# Fitting a nanobody to a surface of mixed charge

How can one binder accommodate acidic, greasy and basic side chains on a single small surface? Covering hydrocarbon tends to pay, but a charge stripped of its water needs a partner in return. That was the problem posed by the helices and loops of our target, the UPF0235 protein COY37_10660 from Actinomycetota.

The target sequence: MYASPYSNGTLLNVWIQPRASRTIIVGVHGDSIKIAVKSPPVEGKANEECIELLSHILGLPKRQLAIKSGHQGRHKTIYIEGMTPEKIVAGLEGAMKGM

The starting nanobody, our first baseline: EVQLVESGGGLVQAGDSLRLSCTASGRTIYIATMAWFRQAPGKEREFVSVIYLGNGSTDYADSVRGRFSISADSAKNTVYLQMNSLKPEDTAVYYCAVPLRYLFGGPGSPEGYGHWGQGTQVTVSS

Predicted complex (target, then binder):
Amino acid sequence: MYASPYSNGTLLNVWIQPRASRTIIVGVHGDSIKIAVKSPPVEGKANEECIELLSHILGLPKRQLAIKSGHQGRHKTIYIEGMTPEKIVAGLEGAMKGM
Amino acid sequence: EVQLVESGGGLVQAGDSLRLSCTASGRTIYIATMAWFRQAPGKEREFVSVIYLGNGSTDYADSVRGRFSISADSAKNTVYLQMNSLKPEDTAVYYCAVPLRYLFGGPGSPEGYGHWGQGTQVTVSS
Repeated sequence: MYASPYSNGTLLNVWIQPRASRTIIVGVHGDSIKIAVKSPPVEGKANEECIELLSHILGLPKRQLAIKSGHQGRHKTIYIEGMTPEKIVAGLEGAMKGM
Repeated sequence: EVQLVESGGGLVQAGDSLRLSCTASGRTIYIATMAWFRQAPGKEREFVSVIYLGNGSTDYADSVRGRFSISADSAKNTVYLQMNSLKPEDTAVYYCAVPLRYLFGGPGSPEGYGHWGQGTQVTVSS
């Protein structure tokens, strides 16, 4: 499961696909959500786009999301403050369906 | 599909208040953010306000900050824009919008929104 309780929020497992044509949620991939980002695999930019997309999709200000681990890699864990795993799963599933 | 319906527009005098409503229907479970934009004749659509429905956070364009207030009633799938101290410069068609599922610009960029209401006219006479 890609979302689990942690502290006052949720840990989200993410797999980043860089150099994509759009910054978008692609789908579930194993224990992770696969996210495509337009940025090349330059440190920080892919992370920033991932945070911006999740903020956009989940309806949360960026300050409630932070890279918990995997800053340098494609596999990342993102902390999302103030939202339960159930709400996050619902929001991400909604983002994947209407396209 | 999502449908958005604005209401509450009208003709008012400078200094008056109006409250706009935007009610969402259809596949509303997917709506996490709602924004208001406006368009005056001959001008581009401009950002007015946004509400992040995940936690109720809000933001505003500088031209309306302190005069306009956005809020939501999740039980009714409705977002409101309370517009106080209206000025003739606020005359425009007001649109509510829901963002696309992919990132395109910031929350103030109309190109990042894929579902729009039909708009409601607000006219402020001096």

Every structure and outcome here came from computer prediction, and none was checked by experiment. Each mutant was compared with the baseline, the best design up to that point. Residues were numbered sequentially along each chain, without an antibody scheme.

## 1. S57Y and L103R

We began with S57Y in the binder's CDR2 loop and L103R in CDR3, a pair disfavored by the calculation. One replacement added a bulky ring, and the other traded hydrocarbon for positive charge. Neither this mutant nor the baseline could be placed reliably on the target, so contacts offered no explanation.

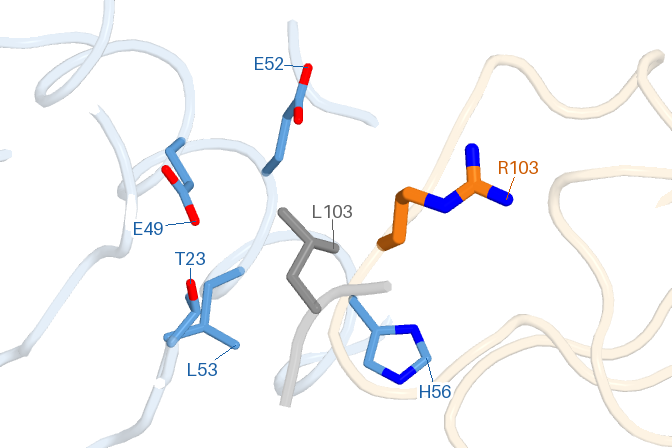
L103R, with the old side chain gray, the new one orange, and target residues Thr23, Glu49, Glu52, Leu53 and His56 blue. These views use one predicted model apiece and draw its polar contacts as dashes; some don't hold up in repeat predictions, and the text doesn't count them.

## 2. Y102F

Y102F, in CDR3, left predicted binding about the same. It removed a hydroxyl and preserved the ring, but the docking remained uncertain, and the baseline kept its tyrosine.

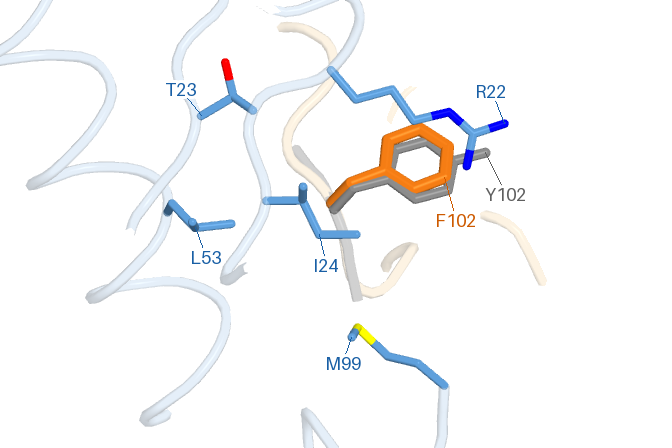
Y102F with target residues Arg22, Thr23, Ile24 and Leu53.

## 3. Y52H

The CDR2 replacement Y52H was predicted to impair binding and was dropped. Histidine offered a smaller, more polar ring, although without a dependable pose no particular contact could be blamed.

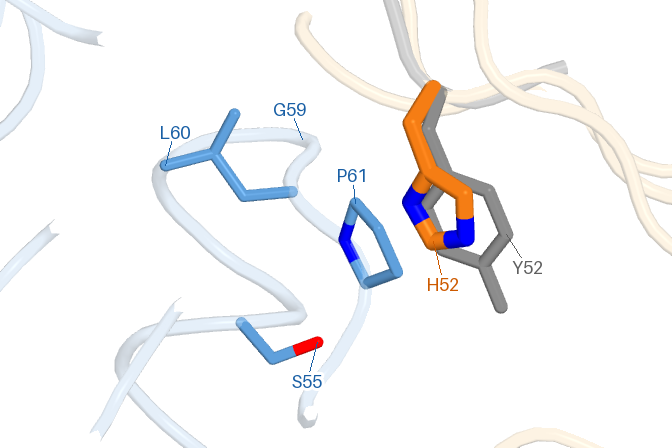
Y52H with target residues Ser55, Gly59, Leu60 and Pro61.

## 4. Y30M and Y52Q

Together, Y30M in CDR1 and Y52Q in CDR2 were expected to reduce affinity. Two rings gave way to flexible chains, and the pose stayed unresolved. Both mutants lacking the binder's Tyr52 had now fared worse, hinting that this ring was useful, though here Y30M could have been responsible.

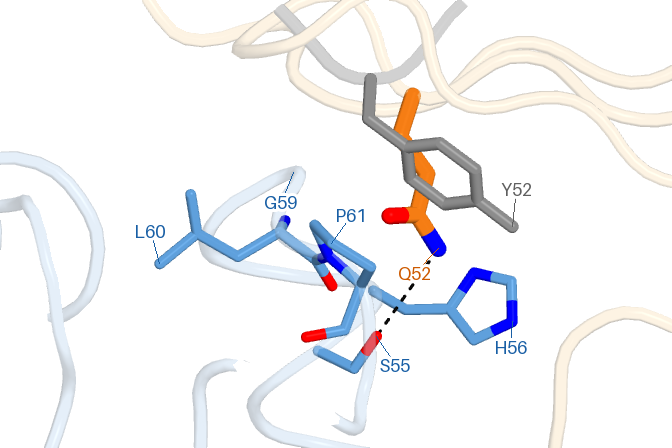
Y52Q with target residues His56, Gly59, Leu60 and Pro61.

## 5. T33S

The calculation was indifferent to T33S in CDR1. Removing a methyl group while retaining the hydroxyl did not settle the binder's position, and the baseline stood.

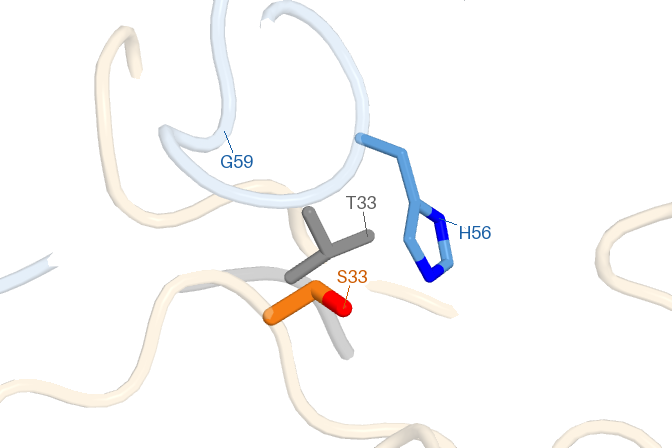
T33S with target residues His56 and Gly59.

## 6. R101N

With R101N in CDR3, expected affinity hardly moved. The binder's Arg101 had lacked a reliable placement, whereas the shorter, neutral Asn101 hydrogen-bonded to the backbone of target Ala95. That bond brought no evident advantage, and the mutant was set aside.

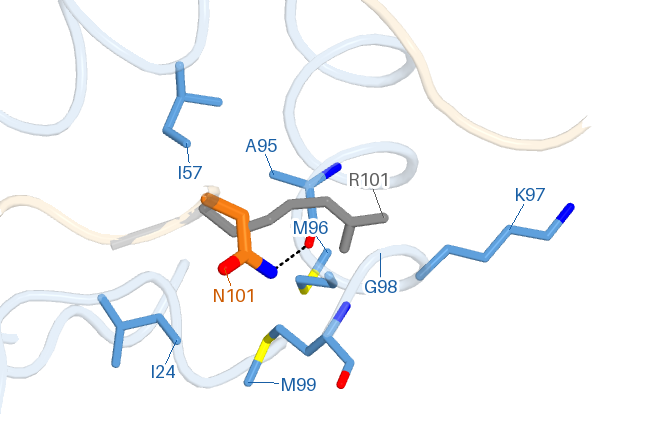
R101N with target residues including Ile24, Ile57 and Ala95.

## 7. S57V and R101Q

Combining S57V in CDR2 with R101Q in CDR3 made no real difference to predicted binding. Where the baseline had no trustworthy contacts, the binder's Val57 rested against target Pro61, and its Gln101 against target Leu53. Plausible as that packing looked, the starting sequence remained the baseline.

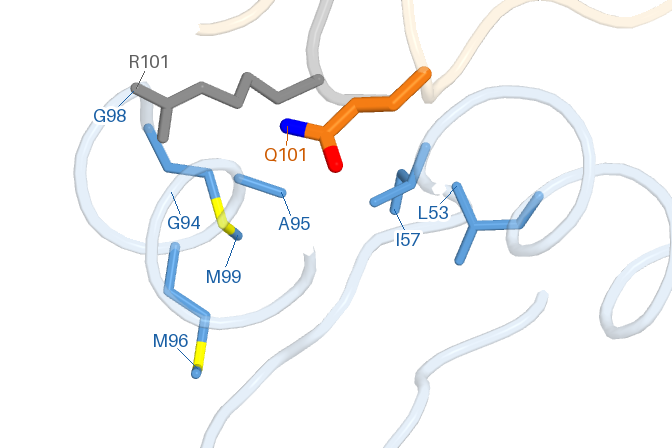
R101Q with target residues including Leu53, Ile57 and Ala95.

## 8. F104R

F104R, in CDR3, was strongly favored by the calculation and became the baseline. A hydrophobic ring, never confidently placed, gave way to a flexible, positively charged side chain. Yet the binder's Arg104 had no consistent partner on the target at this stage, so its contacts did not explain the gain.

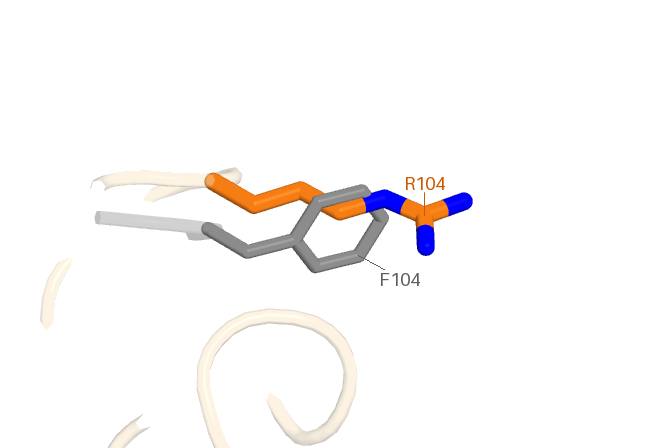
F104R, with no target residue near enough to be drawn.

## 9. Y102S

The CDR3 replacement Y102S was predicted to impair binding severely and was discarded. In the baseline, the binder's Tyr102 lay against target Arg22 and Ile24; with serine, the pose became uncertain. Since phenylalanine had been tolerated earlier, albeit in a poorly defined complex, the missing ring was the likely cause.

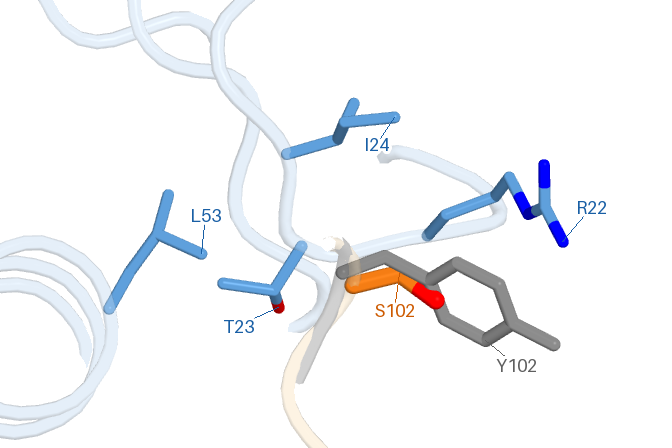
Y102S with target residues Arg22, Thr23, Ile24 and Leu53.

## 10. A32P and G112K

A32P in CDR1 and G112K in CDR3 were together expected to enhance affinity greatly, and both were carried forward. The binder's Ala32 had leaned on target Leu58, while Pro32 only grazed target His56, Ile57 and Gly59. Binder position 112 made no persistent contact before or after.

The larger story was that the pose shifted. The binder's Tyr30 left target Gly91 and Gly94, and its Thr33 lost a hydrogen bond to the backbone of target His56. In exchange, binder Ser57 hydrogen-bonded to target Gln64, binder Asp59 formed a salt bridge with target Arg63, and the backbone of binder Pro99 hydrogen-bonded to target His56. Proline may have stiffened CDR1 in a helpful shape, but neither replacement was tested alone.

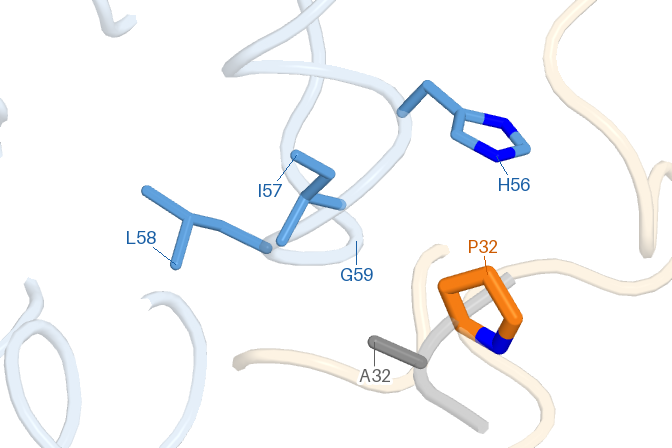
A32P with target residues His56, Ile57, Leu58 and Gly59.

## 11. R104Y

The calculation heavily disfavored R104Y in CDR3. By now the baseline's Arg104 had partners: it formed salt bridges with target Glu49 and Glu52, lay along Glu49, and hydrogen-bonded to target Ser39. Tyrosine managed a hydrogen bond to Glu49 and packing against Glu52, but offered no countercharge, which probably explained much of the loss.

Elsewhere, binder Asp59 lost its salt bridge to target Arg63, and binder Pro99 exchanged its hydrogen bond to target His56 for packing. Arginine stayed.

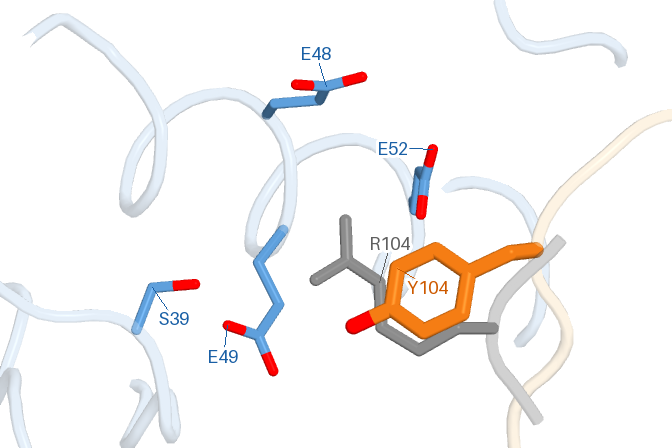
R104Y with target residues Ser39, Glu48, Glu49 and Glu52.

## 12. R104H

At the same position, R104H was expected to reduce affinity sharply and was rejected. Histidine, shorter and mostly neutral, replaced arginine's network with a hydrogen bond to target Glu52, while binder Pro99 gained packing against target His56. This time the binder's Asp59 salt bridge survived, strengthening the inference that reach and positive charge at position 104 mattered in themselves.

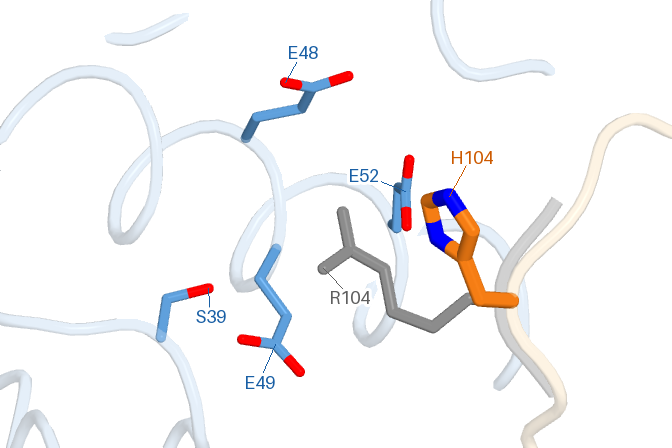
R104H with target residues Ser39, Glu48, Glu49 and Glu52.

## 13. G54S and L100G

A mutant carrying G54S in CDR2 and L100G in CDR3 was predicted to impair binding badly. The baseline's Gly54 used its backbone to hydrogen-bond with target Lys87 and the backbone of target Gly59, while its Leu100 merely brushed target His56. The mutant had no dependable pose and was dropped. Serine may have disturbed the close backbone approach, or glycine may have loosened CDR3; the two effects could not be separated.

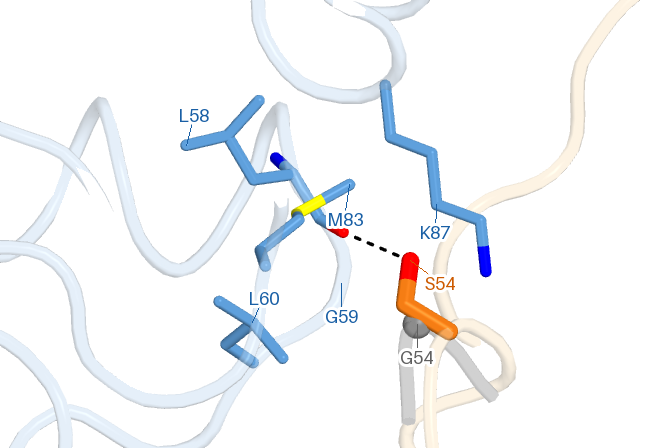
G54S with target residues Gly59, Leu60, Met83 and Lys87.

## 14. I29L

I29L, in CDR1, was neither favored nor disfavored. Neither isomer engaged the target consistently, so moving a branch presumably mattered little. The baseline kept isoleucine.

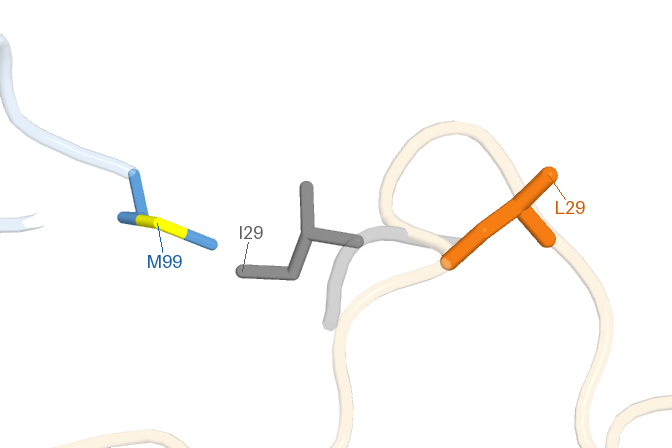
I29L with target residue Met99.

## 15. Y102F and G114S

The CDR3 pair Y102F and G114S was predicted to improve binding and entered the baseline. The binder's Tyr102 had nestled among target Thr23, Glu52, Leu53 and His56, hydrogen-bonding to Glu52. Phe102 gave up that bond, kept the packing and a backbone hydrogen bond to His56, and also reached target Glu49. Binder Pro99 lost its own backbone bond to His56, and position 114 found no steady partner with either residue.

The hydroxyl thus seemed dispensable. Still, Y102F alone had been neutral in the starting design, so the credit belonged to the pair.

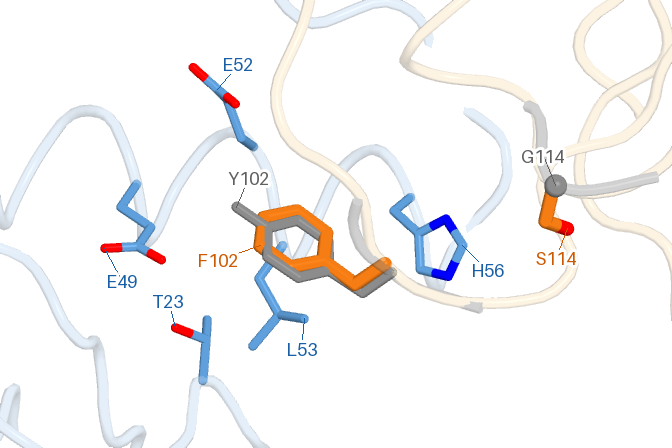
Y102F and G114S with target residues Thr23, Glu49, Glu52, Leu53 and His56.

## 16. G54I

G54I, in CDR2, was strongly disfavored by the calculation and was not kept. Isoleucine pressed against target Leu60, Met83 and Lys87, but glycine's backbone hydrogen bonds to target Gly59 and Lys87 disappeared, as did the packing of binder Asn55 against Leu60. The added hydrophobic contact apparently could not repay the loss of a close backbone fit, a reading consistent with the mutant containing G54S.

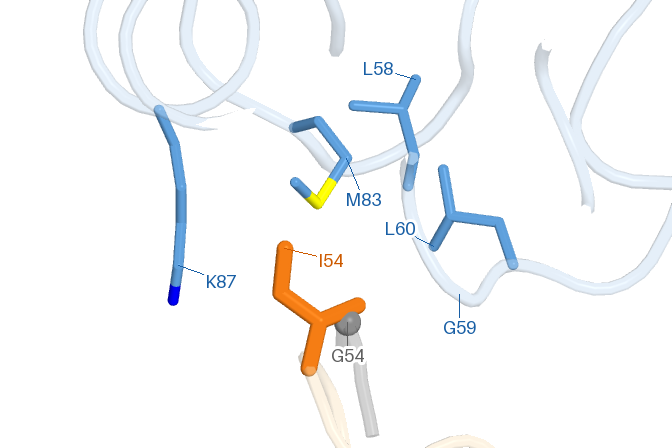
G54I with target residues Gly59, Leu60, Met83 and Lys87.

## What the predictions favored

The best design was mutant 15, carrying A32P, Y102F, F104R, G112K and G114S. It had a confidently modelled interface and was predicted to bind far better than the start.

Its sequence: EVQLVESGGGLVQAGDSLRLSCTASGRTIYIPTMAWFRQAPGKEREFVSVIYLGNGSTDYADSVRGRFSISADSAKNTVYLQMNSLKPEDTAVYYCAVPLRFLRGGPGSPEKYSHWGQGTQVTVSS

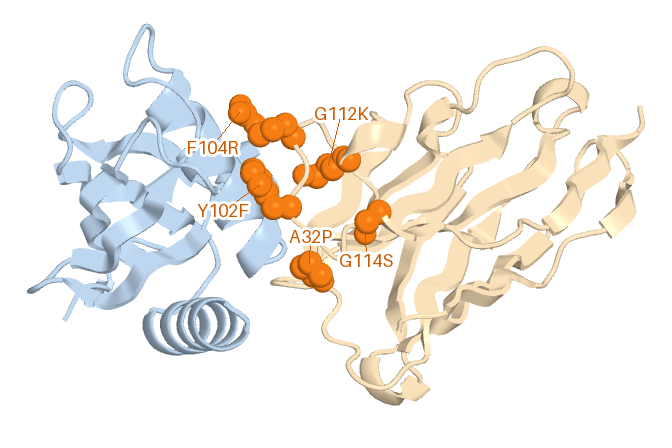
The final complex, with the target pale blue, the binder pale orange, and side chains that differ from the start as orange spheres.

So what did this target want? In CDR3, the predictions favored a long, positive side chain at 104, pairing with target Glu49 and Glu52, and an aromatic ring at 102, lying against target Thr23 and the helix bearing Leu53 and His56.

In CDR2, they favored glycine at 54, with its backbone bonded to target Gly59 and Lys87. Around it, the binder's Tyr52 ring covered target Gly59, Leu60 and Pro61, its small polar Asn55 and Ser57 hydrogen-bonded to target Gln64, and its acidic Asp59 met target Arg63. In CDR1, Tyr30 hydrogen-bonded to the backbone of target Ile57. These supporting roles were less directly tested, and the binder's Pro32 and Lys112 were favored only as a pair.

The predictions argued against removing the charge at binder position 104, shrinking 102 to serine, replacing Tyr52 with smaller polar residues, or adding a side chain at 54, even one that offered new packing.